The binder covers a patch of a bacterial PadR family transcriptional regulator where a helix lies beside beta strands. The helix offers exposed leucines among polar and charged neighbors, while the strands offer a tryptophan, positively charged side chains and backbone groups free to form hydrogen bonds.

The target's sequence is: MPDDSPQLLPGTLYMLILRTLAAGPLHGYAIARRIKQCSAEVLDVEEGSLYPALNRMLLKGWLRAEWGTSETNRKARFYQLTKEGQKQLVAEARDFDQLIAAIQLVMKNA

The starting design, a 65-residue minibinder, is: SHLTRKEQIEADALREMKGLDAERARREDAIKAAGGPSEDAQVKALNAEFTKRQTDLVARYRALL

The two are predicted to dock like this:
């Protein structure tokens, strides 16, 4: 997806979704909005990427979803982490931190 | 084709999940277009129905993976 805006590093979307849901359940639109807000408006996750990822995460058992709560008048479905999703977030964040640290060493020492 | 068994099961699950979402959206639109005094109750019942159907669908496919 070439354009002037920054793109997500491959393989980081699951981690960002898990991280945004760590504070509590959110509707899908709110997940994308939270990622954008927390990244100082840099990361803009498109619906075409977000909802397939959410469905895959449901199949992986990391999330559960339901339609209809007192806040659902804006969207049809909201998501929350399962216990397995919480464990996955810890693993994803650790692996990412290790990868970034390794990349930074190359950039510093090469 | 060249899809593995797991990739085929996942593709089928995602397709069925997308179909479920579309069906729910159409039925919600119909409820809201009709607009009667029971609209809120009908939407709540629809949401409960589709939450259960999605949960069952996910469980079925996870058992295959």
């Amino acid at each position: 997806m070439p354009d002037d805006s920054p793109q997500l590093l491959p393989g980081t979307l699951y981690m960002l979704i898990l991280r945004t849901l760590a504070a509590g359940p959110l509707h899908g639109y709110a997940i994308a909005r939270r990622i954008k807000q927390c990244s100082a408006e840099v990361l803009d996750v498109e619906e075409g990427s977000l909802y397939p990822a959410l469905n895959r995460m449901l199949l992986k058992g990391w999330l559960r979803a339901e339609w209809g709560t007192s806040e659902t008048n804006r969207k049809a479905r909201f998501y929350q982490l399962t216990k397995e999703g919480q464990k996955q977030l810890v693993a994803e964040a650790r692996d990412f931190d290790q990868l970034i640290a390794a990349i930074q060493l190359v950039m510093k020492n090469a | 084709s060249h899809l593995t068994r797991k990739e085929q099961i996942e593709a089928d699950a995602l397709r069925e999940m997308k179909g479920l979402d579309a069906e729910r959206a159409r039925r919600e639109d119909a409820i809201k277009a009709a607009g009667g005094p029971s609209e809120d109750a009908q939407v709540k019942a629809l949401n409960a129905e589709f939450t259960k159907r999605q949960t069952d669908l996910v469980a079925r496919y996870r058992a295959l993976l």

The binder's first helix rests against the target's helix around Leu59 and reaches across to Trp67. Its second runs along the strand from Ala65 to Trp67 and ends near Leu59. Every structure and every shift in binding here comes from computation, with nothing measured. Each round makes one or two replacements in the running best, initially the starting design.

Is N47L together with T55N expected to increase the binder's affinity for the target? Yes, an increase is expected, and the pair becomes the running best. On the second helix, Leu47 keeps the asparagine's contact with the target's Trp67 and adds Lys75, plausibly because leucine suits both an aromatic ring and a lysine's hydrocarbon stem. The binder's new Asn55 hydrogen bonds to the target's Ala65 backbone, where threonine had no lasting contact. The pose also shifts, and the binder's Gln54 trades its hydrogen bonds to Ala65 and Arg77 for one to Trp67. Either replacement could be responsible.

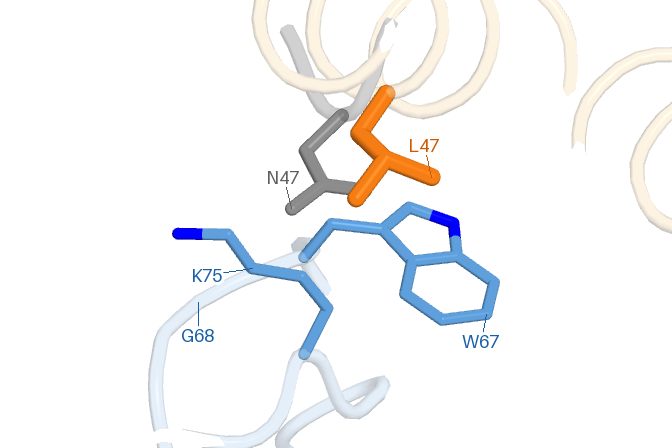
N47L beside Trp67, Gly68 and Lys75, with the old side chain in gray, the new one in orange and target residues in blue. In every panel, a dashed line is a polar contact in that particular model; the text goes by what most predictions agree on, which may be fewer bonds.

Does R24F with R62F do anything to predicted binding? Yes, it weakens it greatly. Phe24, on the first helix, still touches the target's Trp67 and adds Lys75. Phe62, late in the second helix, stays against Leu59 and Gly61 but loses the arginine's hydrogen bond to the Leu59 backbone and its salt bridge with Glu84. Removing two positive charges may cost more than the rings return.

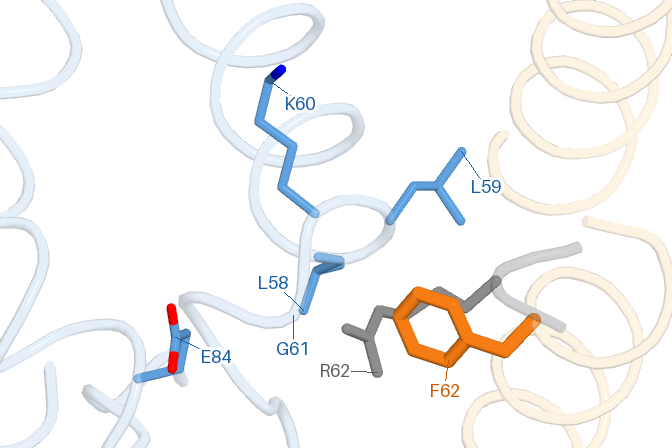
R62F near the target's Leu59, Gly61 and Glu84.

Does the Y61H variant gain or lose predicted affinity? It loses a great deal. Both tyrosine and histidine only graze the target's Leu59, so direct contact explains little. Elsewhere, the binder's Leu14 and Met17 lose some of their hold on the target's helix. Perhaps the larger ring helps keep the binder's own helices in position.

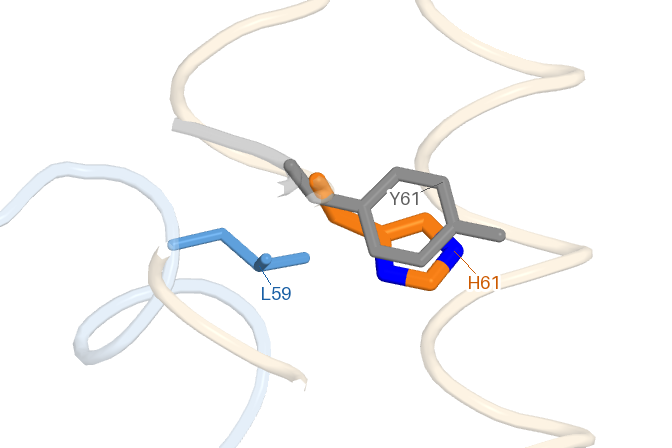
Y61H next to the target's Leu59.

In what direction, if any, would L14S with T51V move predicted binding? Steeply downward, and no reliable bound arrangement emerges. The binder's Leu14 lies against the target's Asn55, Arg56 and Leu59, a surface serine is too small to cover. Its Thr51 touches Glu66 and hydrogen bonds to the Trp67 backbone, and valine has a similar shape without the hydroxyl. Either loss could be damaging.

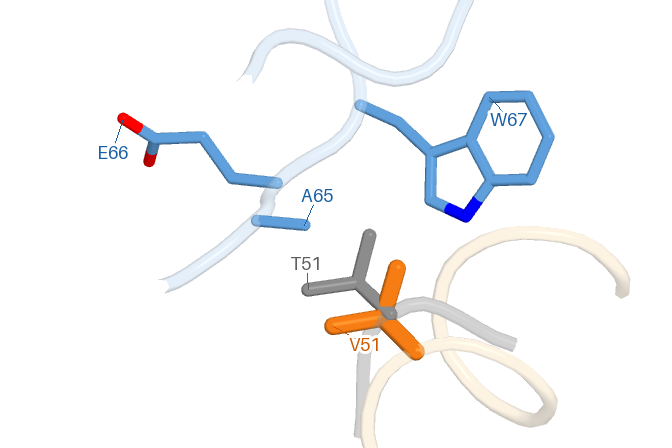
T51V by the target's Ala65, Glu66 and Trp67.

Are R24V and L65N together expected to raise affinity? No, a decrease is expected. Val24 touches the target's Trp67, as arginine does, plus Lys75. At the binder's tail, Asn65 gives up the leucine's faint contact with Leu59. The hydrogen bonds from the binder's Gln54 and Asn55 also disappear, so the cost may be spread across the interface.

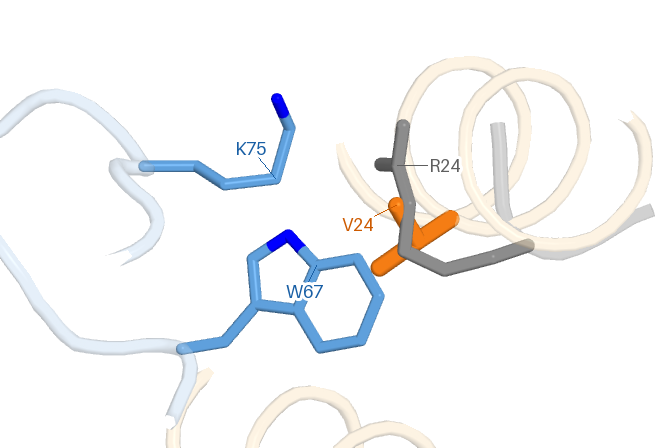
R24V alongside the target's Trp67 and Lys75.

Does combining Q54S and V58P affect modelled binding at all? Yes, it weakens it sharply. Ser54 only brushes the target's Trp67 and Arg77, losing the glutamine's hydrogen bond. Pro58 keeps the valine's contacts with the target's Leu58 and Leu59, but proline cannot donate the backbone hydrogen bond a helix needs. A disturbed second helix is a likely, though unisolated, cause.

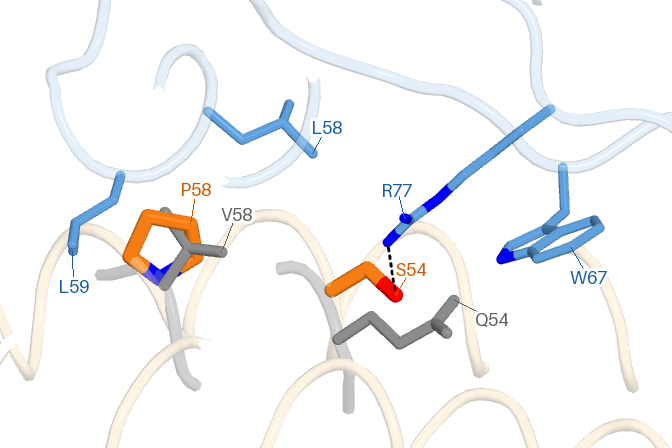
V58P and Q54S opposite the target's Leu58, Leu59, Trp67 and Arg77.

Does Q54G alone gain or lose affinity in the prediction? It gains affinity and joins the running best. The glutamine's hydrogen bond to the target's Trp67 and its contact with Arg77 both vanish, and glycine makes no lasting contact of its own. Meanwhile the first helix rearranges its hold: the binder's Glu10 settles against Arg56 and Leu59 as Leu14 leaves them. Removing the side chain may let the binder seat more comfortably. This also strengthens the suspicion of proline in the previous round.

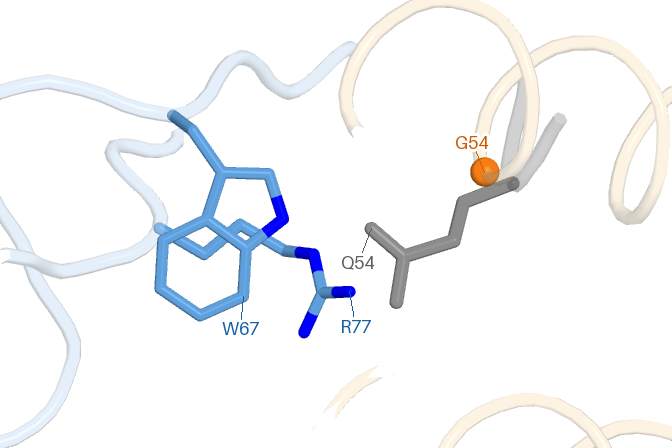
Q54G facing the target's Trp67 and Arg77.

Which way, if any, would K32R move predicted binding? Neither way; it stays about level, and Lys32 is kept. Both side chains put a positive charge on the first helix near the target's positive Lys75, so any repulsion presumably remains.

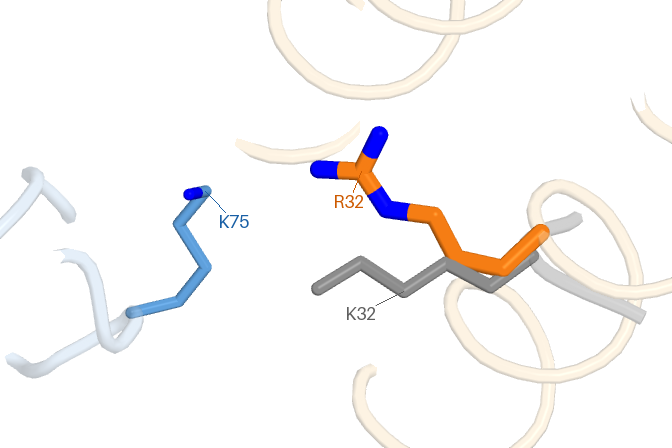
K32R near the target's Lys75.

Is E10M expected to increase affinity? No, a large decrease is expected. Early in the first helix, Glu10 lies against the target's Arg56 and Leu59, while methionine keeps only Leu59. Glutamate seems to suit this mixed spot, offering a short hydrocarbon stretch to the leucine and a negative charge near the arginine, although no salt bridge is modelled.

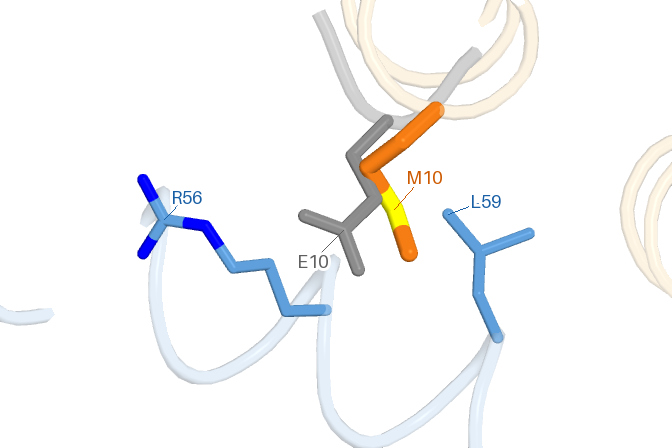
E10M beside the target's Arg56 and Leu59.

Do R24W and Y61V together do anything to predicted binding? Yes, they weaken it substantially. Trp24 extends the arginine's contact with the target's Trp67 to Lys75 and Ala76, and Val61 sits more firmly on Leu59 than tyrosine does. These local gains don't explain the outcome. However, the binder's Glu10 leaves Arg56 and its Leu14 leaves Pro52, and losing Tyr61 has already proved costly on its own.

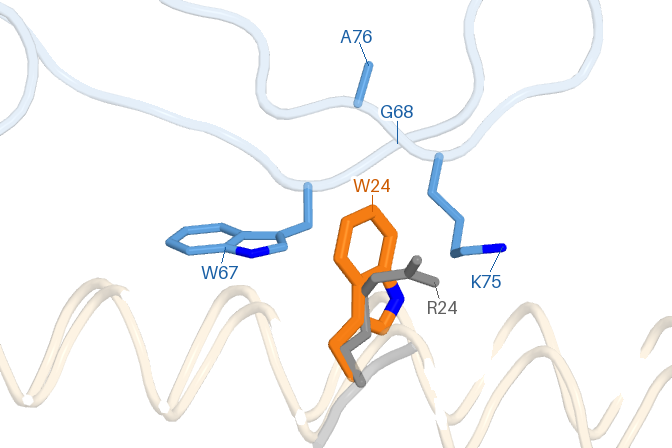
R24W among the target's Trp67, Gly68, Lys75 and Ala76.

Does the variant with D21A and E28Y gain or lose predicted affinity? It loses heavily. Midway along the first helix, Asp21 touches the target's Trp67 and forms a salt bridge with Arg77, and alanine does neither. Tyr28 leans on Lys75, which the glutamate hardly reaches. The lost salt bridge is a natural suspect, but both replacements remove negative charge from opposite a positive patch.

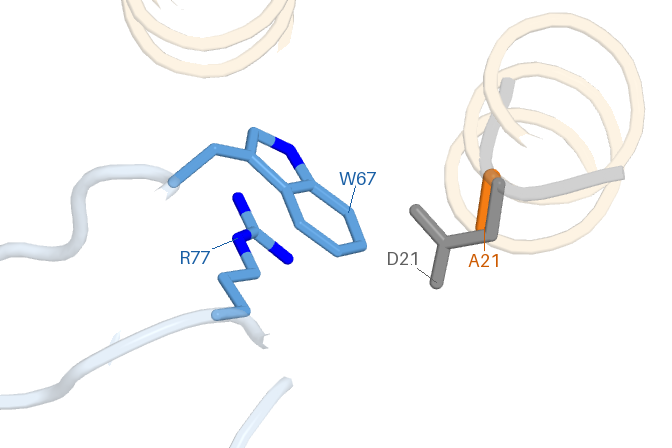
D21A across from the target's Trp67 and Arg77.

Where would E10L with R62L take predicted binding? Far downward, with no dependable placement on the target. The binder's Glu10 and Arg62 both touch the target's Leu59, so leucines might seem a good match. Yet leucine offers no opposite charge to Arg56 and no side-chain hydrogen bond to the Leu59 backbone. The edges of this hydrophobic spot appear to need polar groups.

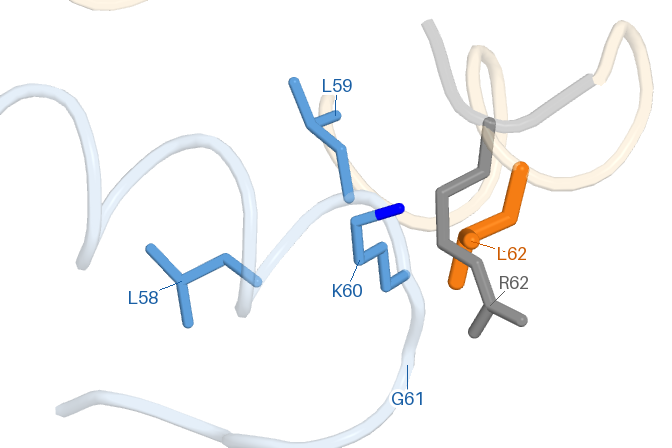
R62L near the target's Leu58, Leu59, Lys60 and Gly61.

Should A13G with R62H be expected to increase affinity? No, a large decrease is expected. Without the alanine's methyl group, the binder's Gly13 scarcely reaches the target's Leu59, and glycine may also loosen the first helix. His62 keeps the hydrogen bond to the Leu59 backbone but rests on Gly61 instead of the leucine. Both replacements thus uncover Leu59, which may explain the drop.

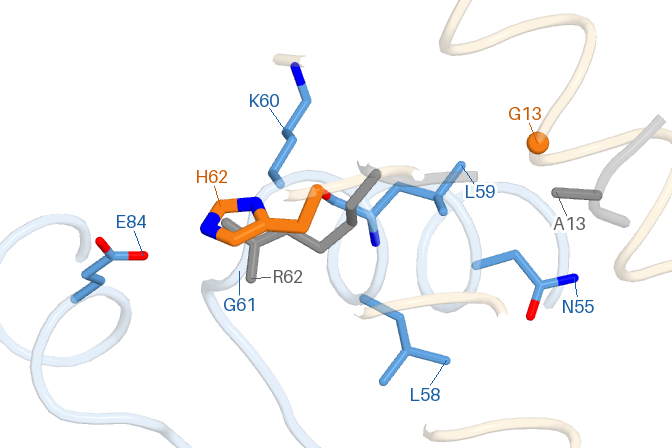
R62H and A13G around the target's Leu59, Lys60 and Gly61.

Does T51I make any difference to modelled binding? Yes, it weakens it considerably. Isoleucine touches the target's Trp67 and Arg77, but the threonine's Glu66 contact and hydrogen bond to the Trp67 backbone are gone. The pose shifts, and the binder's Glu10 leaves Arg56 and Leu59. This single replacement suggests that a small hydroxyl-bearing side chain fixes the binder's position along the strand.

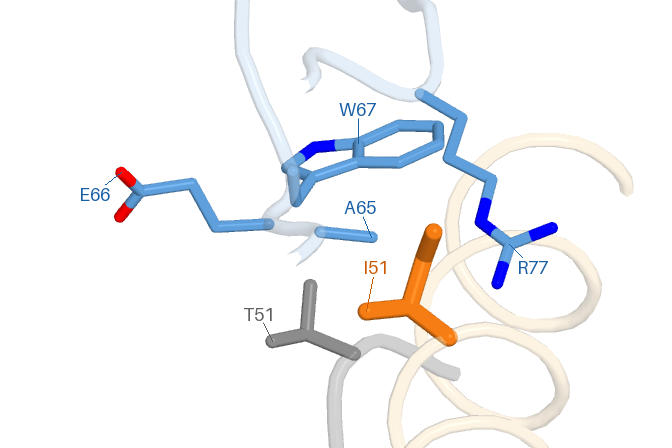
T51I against the target's Glu66, Trp67 and Arg77.

Does the variant with V58I and R62K gain or lose predicted affinity? Neither; it is essentially unchanged, and the running best stands. Ile58 covers the target's Leu58 and Leu59, just as valine does. Lys62 stays against Leu59 but drops the backbone hydrogen bond. Unless the two replacements offset each other, a long, positively charged side chain may matter more here than that bond.

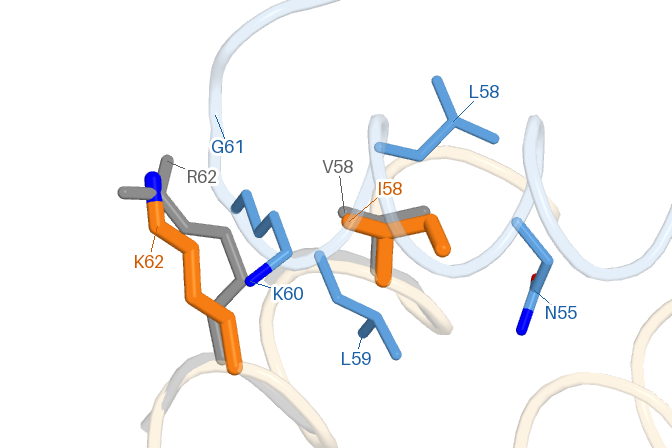
R62K and V58I by the target's Leu58, Leu59 and Gly61.

In what direction, if any, would T51W move predicted binding? Far downward, leaving no trustworthy model of the complex. Tryptophan puts a bulky ring system where threonine fits against the target's Glu66 and bonds to the Trp67 backbone. Like valine and isoleucine it lacks the hydroxyl, and it probably crowds the strand too.

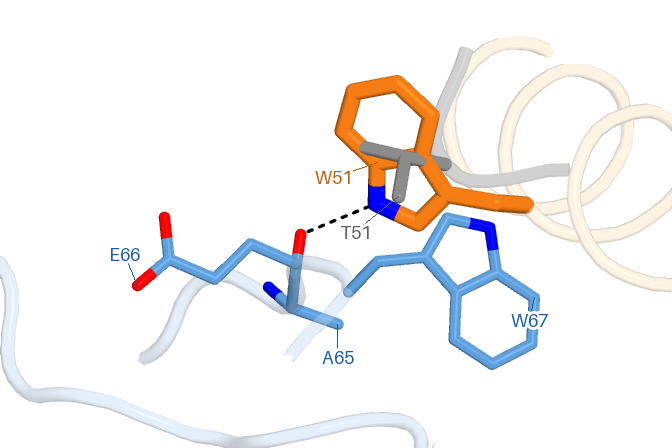
T51W at the target's Ala65, Glu66 and Trp67.

The best design overall carries N47L, T55N and Q54G. It is predicted to bind far better than the start, with a confidently modelled interface.

Its sequence is: SHLTRKEQIEADALREMKGLDAERARREDAIKAAGGPSEDAQVKALLAEFTKRGNDLVARYRALL

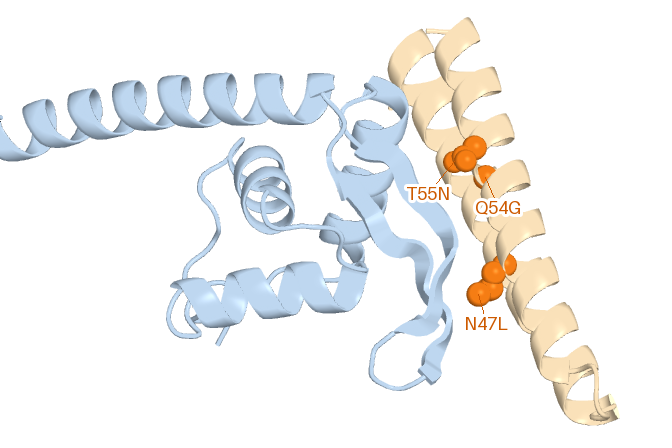
The final complex, with the target in pale blue, the binder in pale orange and side chains that differ from the start as orange spheres.

On the target's strands, the predictions favor threonine at binder position 51, bonding to the Trp67 backbone, and a tiny residue, glycine, at 54. They favor Leu47 against Trp67 and Lys75, though it arrives together with the binder's Asn55, whose hydrogen bond is absent from the final model. Asp21, paired with the target's Arg77, and Arg24, on Trp67, look worth keeping, although they are only ever replaced alongside another residue.

On the target's helix, the predictions favor hydrophobic cover from the binder's Ala13, Leu14 and a valine or isoleucine at 58, bordered by charged side chains: glutamate at 10 near the target's Arg56, and arginine or lysine at 62 on Leu59. The binder's Tyr61 is favored despite its minimal contact. The modelled outcomes argue against hydrophobic replacements at 10 or 51, against proline in the second helix, and against trading charged residues for aromatic ones simply to touch more of the target.